# Designing a minibinder against a EutN/CcmL microcompartment protein

Let's begin with a cysteine. It is the only one in our target, a EutN/CcmL family microcompartment protein from Photobacterium sanguinicancri, and it sits in a loop at the binding site.

Here is the target: MILATVTGRVVATQKSDELRGFNLLLVTALGDDLEPVKDRTYVAVDCVGAGVNDHVLVEEYFALHKQEYKAMSIVGIVEKIHQGR

And here is our 77-residue starting binder: SNSITFRGPMRWLDDPRFRALLERRSGIDVDAVIRRTAGPPPRSKRGVPLQVVNIASRAATDRFVRAILAVRAELGQ

Co-folded model of the target and the binder:
Amino acid sequence: MILATVTGRVVATQKSDELRGFNLLLVTALGDDLEPVKDRTYVAVDCVGAGVNDHVLVEEYFALHKQEYKAMSIVGIVEKIHQGR
Amino acid sequence: SNSITFRGPMRWLDDPRFRALLERRSGIDVDAVIRRTAGPPPRSKRGVPLQVVNIASRAATDRFVRAILAVRAELGQ
Repeated sequence: MILATVTGRVVATQKSDELRGFNLLLVTALGDDLEPVKDRTYVAVDCVGAGVNDHVLVEEYFALHKQEYKAMSIVGIVEKIHQGR
Repeated sequence: SNSITFRGPMRWLDDPRFRALLERRSGIDVDAVIRRTAGPPPRSKRGVPLQVVNIASRAATDRFVRAILAVRAELGQ
């Protein structure tokens, strides 16, 4: 599981029939300082209705027709991270 | 404390079948981690009703998130 920020939307005319109906977003991983890591951007399946600038929980797991694929999925919108208080 | 408060879709966390499988796969009692709000549930930017959840560690959050995806696949959602 990684923390990321939503940095864009995927508007693709090249979606396969298997991906039709899925919302795809661009997510950029957050470092330990909670800042975006510029070279760590991924396409993720949006399971939660996130939008640009949301902080999100992302996991490398996607399943279609009970087959597992190596793809990123957004599964939560971060409200707060409680550190070392 | 390295706890994480996040919002997940209510359709997963309010569905008894989804919840039972999620608890079994994650080992996390969903009722123990849900934070109830007064009034209407929060919504995502695309209008999805969300449930607020607080989980005490990043490792437990990772197990929960992985389990959500596995249950979703099992139920074809």

Every structure and binding effect here is a model prediction, and experiments might tell a different story.

That cysteine is Cys47. The binder lays a loop along the stretch that follows it, pairs its first strand with the target's strand from Ile77 to Lys80, and rests its third helix across the target's Met1, Glu59 and Val75. Each mutant is built on the best design so far, which we'll call the reference, and compared with it. All swaps are in the binder.

## 1. Trp12→Val

We alter the binder by Trp12→Val, and its predicted grip loosens sharply. In the reference, this tryptophan in the first helix lies against the target's Cys47. With valine, no reliable binding arrangement emerges. A short branched side chain probably cannot cover the cysteine as a broad ring does.

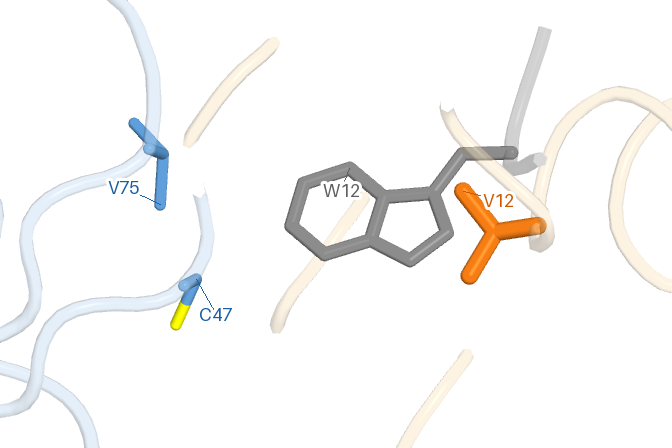
Trp12→Val, overlaid on the reference pose near the target's Cys47 and Val75, with the old side chain gray, the new one orange and target residues blue. In every panel, a dashed line is a polar contact in that particular model; the text counts only contacts that most of the models share.

## 2. Glu74→Lys

Taken on its own, Glu74→Lys is predicted to strongly disfavor binding. This third-helix glutamate has no lasting contact with the target, yet reversing its charge leaves the binder's placement uncertain. The contacts don't tell us why.

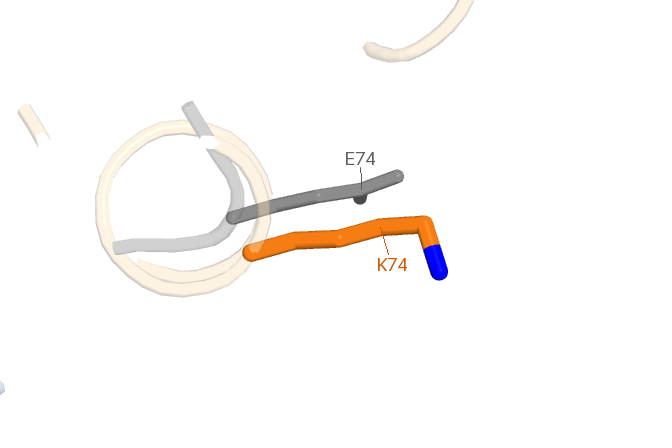
Glu74→Lys, overlaid on the reference pose, with no target residue near enough to draw.

## 3. Val48→Arg + Asn54→Arg

Val48→Arg + Asn54→Arg seems to diminish predicted affinity greatly. The binder's Val48, in the loop, rests against the target's own Val48, while Asn54, in the second strand, only grazes the target's His82. The mutant has no dependable pose. A long, charged arginine looks ill suited to a valine contact, but we can't divide the blame here.

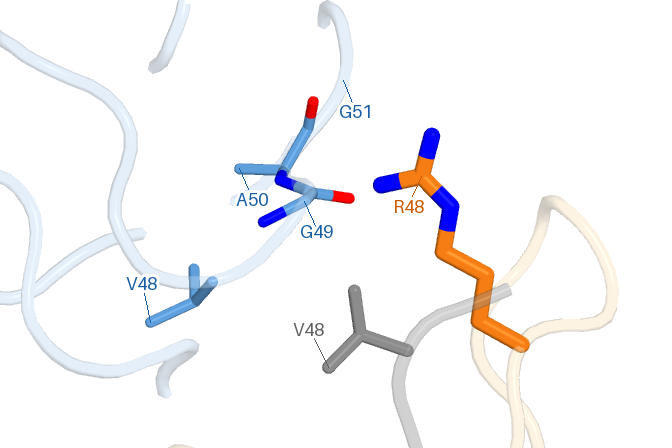
Val48→Arg, overlaid on the reference pose beside the target's Val48, Gly49, Ala50 and Gly51.

## 4. Arg72→Lys

Next is Arg72→Lys, and the computed verdict is highly detrimental. Arg72 reaches from the third helix to lie against the target's Cys47. Lysine keeps the charge, yet the complex becomes uncertain, which suggests that arginine's reach or flat guanidinium group matters.

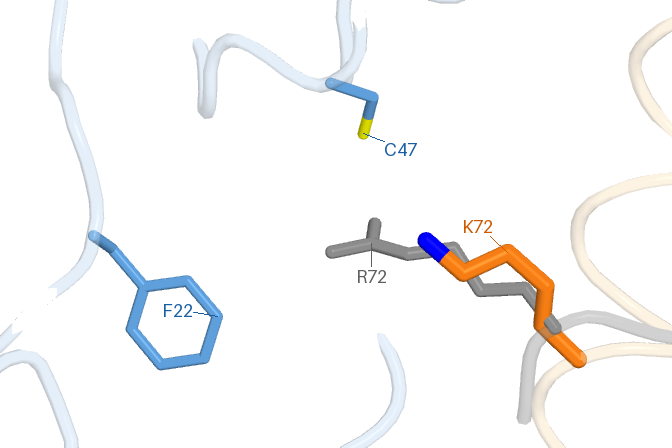
Arg72→Lys, overlaid on the reference pose near the target's Phe22 and Cys47.

## 5. Val48→Tyr

With Val48→Tyr, the binder's modelled hold is much weaker. The valine-to-valine contact gives way to no clear docking at all. Perhaps an aromatic ring is too bulky for this part of the loop.

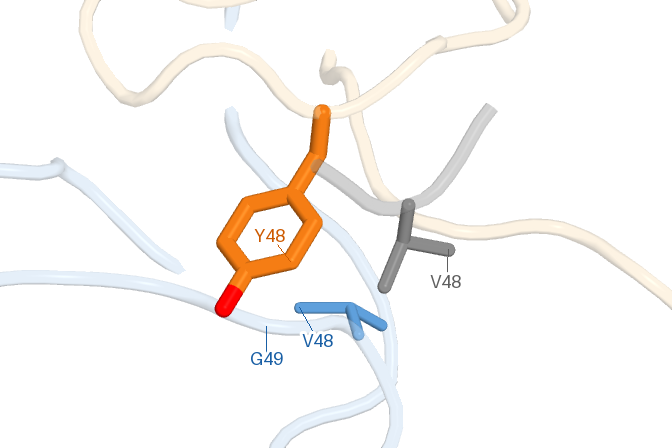
Val48→Tyr, overlaid on the reference pose beside the target's Val48 and Gly49.

## 6. Val48→Ile

By itself, Val48→Ile appears to disfavor binding heavily in the prediction. Isoleucine is hydrophobic and branched like valine, with just one more carbon, but again no trustworthy pose forms against the target's Val48. All three replacements are larger than valine, so space may be tight.

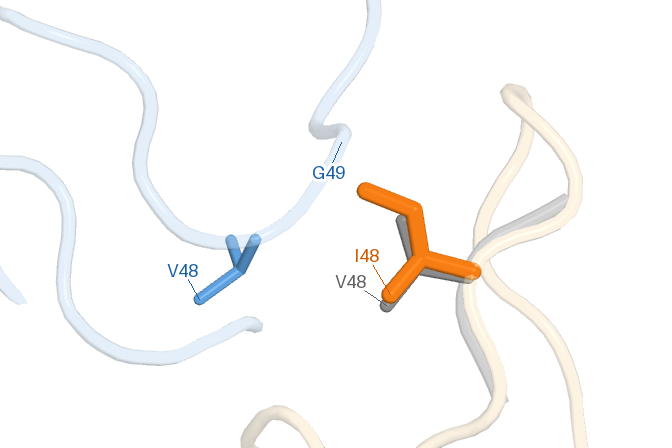
Val48→Ile beside the target's Val48 and Gly49.

## 7. Ser3→Pro + Asn54→Glu

Ser3→Pro + Asn54→Glu seems to enhance predicted affinity greatly. Pro3, in the binder's opening loop, keeps serine's backbone hydrogen bond and packing with the target's His82. Glu54 turns asparagine's glancing touch into a hydrogen bond to that histidine. The binder's Asn2 joins in too, nestling against His82 and bonding to its backbone.

Proline may steady the loop, and glutamate offers a longer, charged acceptor, though neither is tested alone. This mutant becomes the reference, and both swaps carry forward.

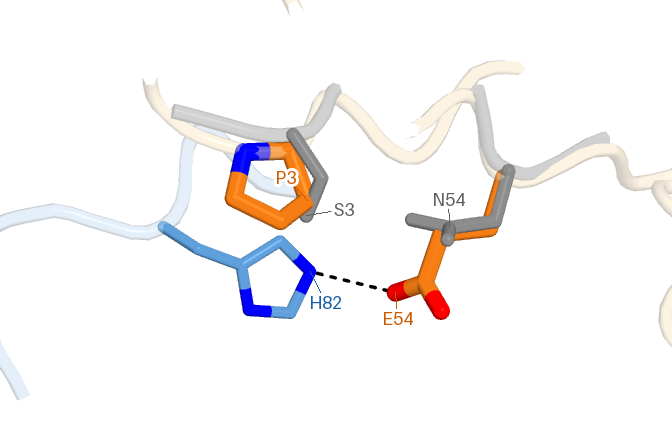
Ser3→Pro + Asn54→Glu around the target's His82.

## 8. Ser44→Thr

For Ser44→Thr, the predicted verdict is severely detrimental. This loop serine sits against the target's Gly49 and hydrogen-bonds to the backbone of the target's Val48 and Gly49. Threonine retains the hydroxyl, but the binder no longer settles convincingly. So close to the backbone, an extra methyl may not fit.

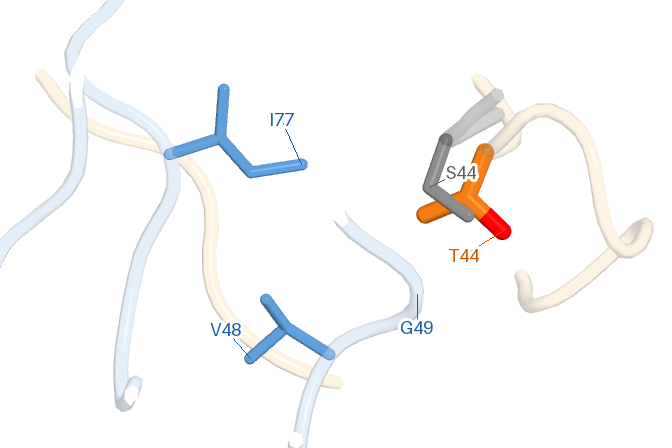
Ser44→Thr near the target's Val48, Gly49 and Ile77.

## 9. Lys45→Tyr

Alter the loop by Lys45→Tyr, and the predicted grip slackens a great deal. Lysine forms a salt bridge with the target's Asp54, bonds to the backbones of Gly49 and Val52, and lies along Gly51. Tyrosine instead bonds to the backbone of the target's Asp46 and leans on Cys47 through Gly49.

Meanwhile, the binder's Arg11 and Trp12 lose Cys47, and its Arg7 stops packing against the target's Ile77. Its Arg46 gains a bond to the target's Gly21 backbone. Lysine's charged tip plausibly holds the loop in register.

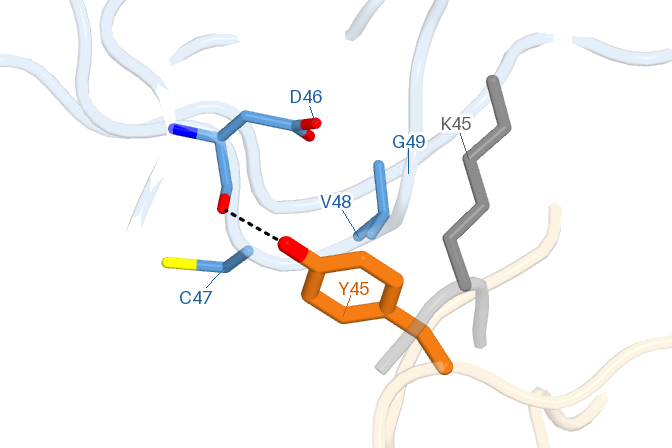
Lys45→Tyr near the target's Asp46, Cys47, Val48 and Gly49, with the old binder overlaid on the new pose.

## 10. Ser44→Thr + Arg58→Trp

Taken together, Ser44→Thr + Arg58→Trp are predicted to work strongly against binding. The serine bonds to the target's cysteine loop, and Arg58, in the third helix, rests on the target's Met1 and Leu3. The mutant finds no secure placement. Threonine does that alone, so we learn little about tryptophan.

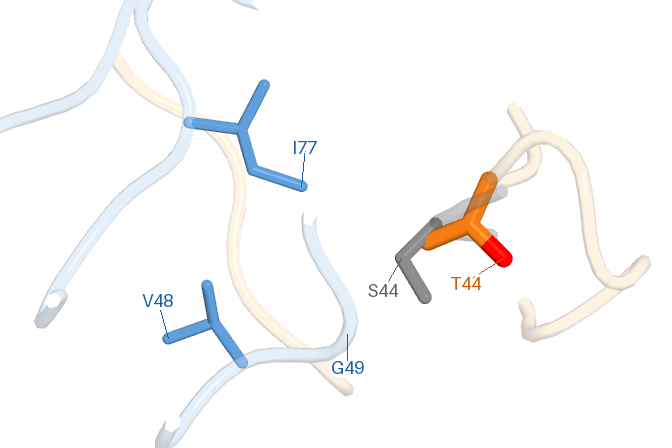
The Ser44→Thr swap of this pair, near the target's Val48, Gly49 and Ile77.

## 11. Arg46→His

Arg46→His seems to diminish computed affinity. Histidine preserves this loop position's backbone bond and packing with the target's Gly49 and removes a like-charge encounter with the target's Arg9. But contact with the target's Asn23 goes, as does the salt bridge from the binder's Arg7 to the target's Glu79. Relieving the repulsion is apparently not enough, and the cause of the decline remains uncertain.

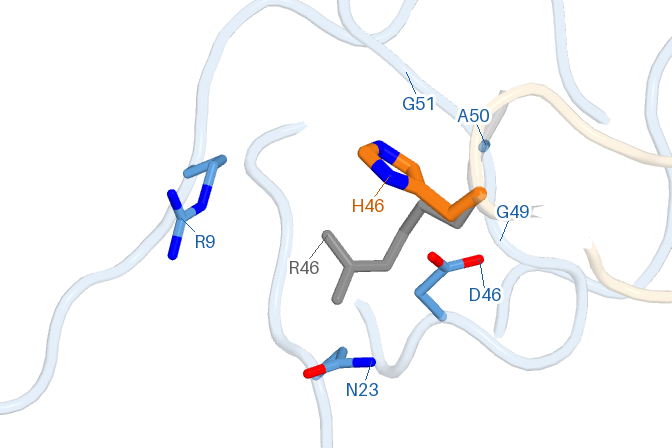
Arg46→His among the target's Arg9, Asn23, Asp46 and Gly49.

## 12. Phe6→His + Leu69→Thr

On Phe6→His + Leu69→Thr, the modelled verdict is very unfavorable. Phe6, in the first strand, covers the target's Leu57. Leu69, in the third helix, fits among the target's Glu59, Tyr61, Ser73 and Val75. With both made smaller and more polar, the pose is unresolved. Lost hydrophobic packing at either position could be responsible.

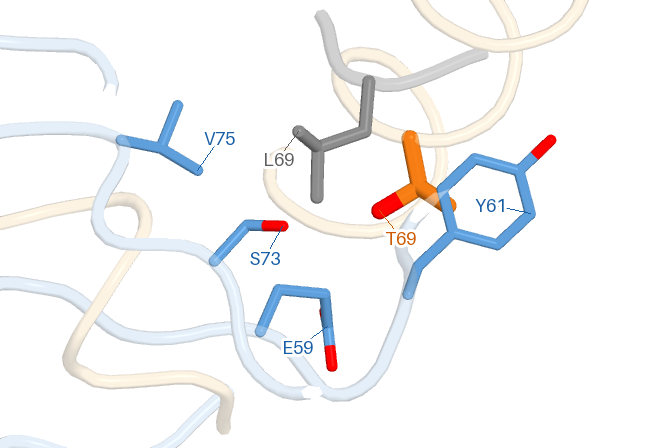
The Leu69→Thr swap, overlaid on the reference pose among the target's Glu59, Tyr61, Ser73 and Val75.

## 13. Arg11→Trp

Arg11→Trp loosens the binder's predicted grip. From the first helix, arginine donates a hydrogen bond to the backbone of the target's Cys47, whereas tryptophan makes no persistent contact. A new salt bridge between the binder's Arg46 and the target's Asp46 doesn't make up the difference. A flexible polar side chain may suit this spot better than a rigid ring.

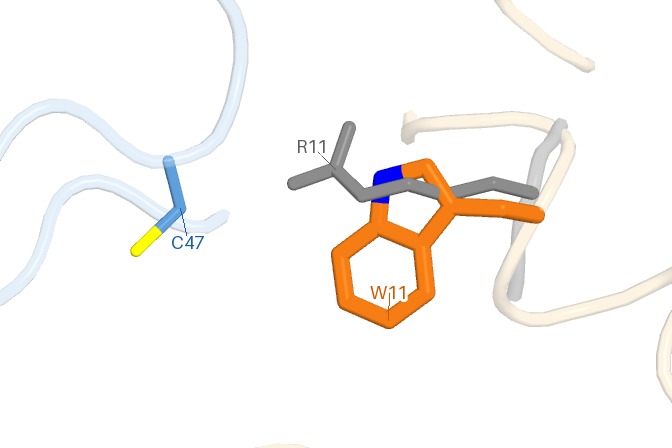
Arg11→Trp near the target's Cys47.

## 14. Phe6→Val + Ala73→Lys

As a pair, Phe6→Val + Ala73→Lys appear to disfavor predicted binding strongly. Phenylalanine's contact with the target's Leu57 and alanine's, from the third helix, with the target's Tyr61 give way to an uncertain complex. Valine may be too short, lysine too long, or both.

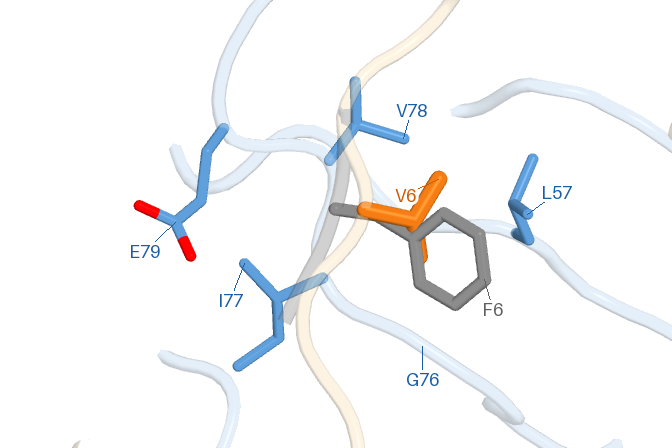
The Phe6→Val swap near the target's Leu57 and Gly76 through Glu79.

## 15. Phe6→Asn + Pro9→His

Phe6→Asn + Pro9→His seems to cut expected affinity sharply. Both sit in the first strand, where Phe6 meets the target's Leu57 and Pro9 the target's Val48. The polar replacements yield no credible docking. Every mutant lacking Phe6 fares badly, which hints that its ring matters, but each carries a second swap.

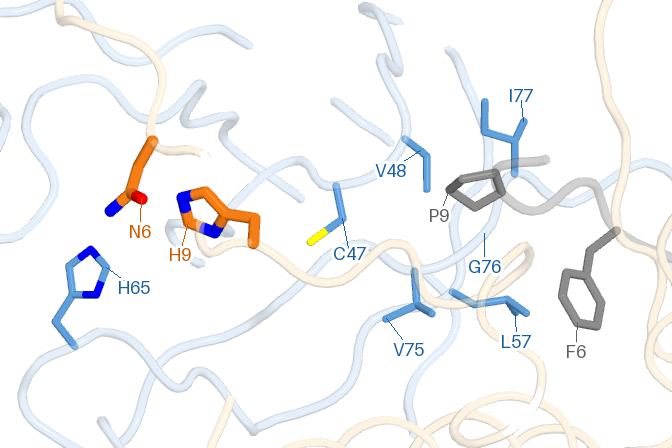
Phe6→Asn + Pro9→His, overlaid on the reference pose near the target's Cys47, Val48, Leu57 and Ile77.

## 16. Arg7→Ser

For Arg7→Ser, the predicted verdict is beneficial. This first-strand position keeps its backbone bond to the target's Ile77. Arginine's packing on Ile77 goes, and its salt bridge with the target's Glu79 becomes a serine hydrogen bond. The binder's Leu50 now meets Ile77, while its Thr5 and Trp12 gain packing on the target's Lys80 and Val48, respectively.

There are losses: the binder's Arg11 lets go of Cys47, its Val48 leaves the target's Val48, and its Ser44 drops the bond to that valine's backbone. Those contacts therefore seem dispensable in themselves. The smaller serine may let its neighbors settle closer. This mutant becomes the reference.

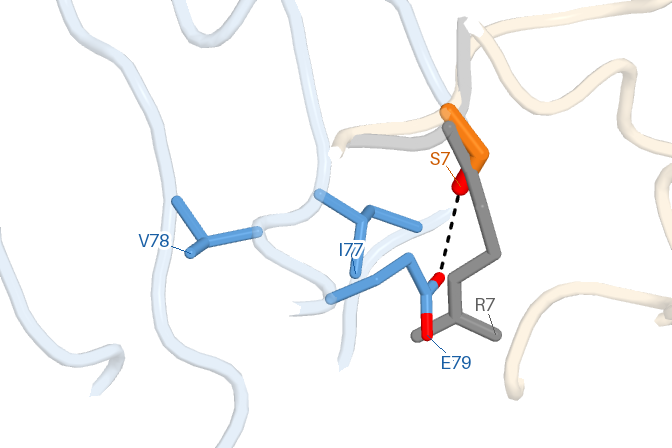
Arg7→Ser beside the target's Ile77, Val78 and Glu79.

## What this target wants from a binder

The best design overall carries Ser3→Pro + Arg7→Ser + Asn54→Glu. It is predicted to bind far better than the starting binder, with a confidently modelled interface.

Its sequence is: SNPITFSGPMRWLDDPRFRALLERRSGIDVDAVIRRTAGPPPRSKRGVPLQVVEIASRAATDRFVRAILAVRAELGQ

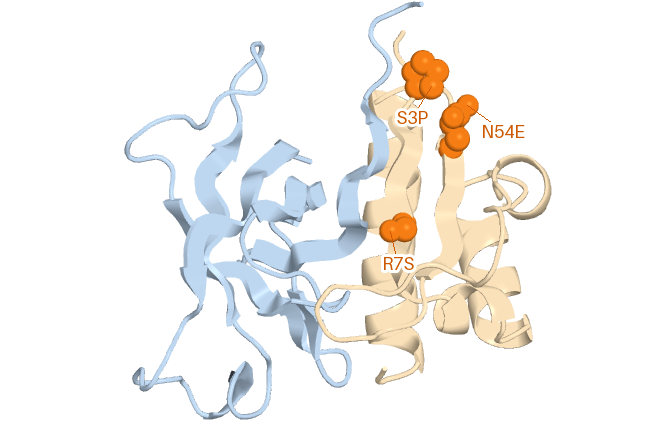
The final complex, with the target pale blue, the binder pale orange and side chains that differ from the start as orange spheres.

The predictions favor a binder strand paired with the target's Ile77 to Lys80, with a small, polar serine at binder position 7. Around the target's His82, they favor the combination of proline at 3 and a hydrogen-bonding glutamate at 54.

At the target's cysteine loop, they favor the binder's broad Trp12 and long Arg72 against Cys47, a compact Ser44 against Gly49, and a positive Lys45 reaching the target's Asp54. The binder's Arg11, Arg46, Val48 and Glu74 also outperform every replacement tried.

The binder's nonpolar Phe6, Pro9, Leu69 and Ala73 look worth keeping, though they are only changed in pairs. Its Thr61, Asp62, Val65 and Arg66 complete the interface around the target's Met1 and Glu59, but remain untested.

Finally, the predictions advise against extra bulk at binder positions 44 and 48, losing the charge at 45, and reversing it at 74. On this surface, even serine to threonine, valine to isoleucine or arginine to lysine can cost the modelled pose.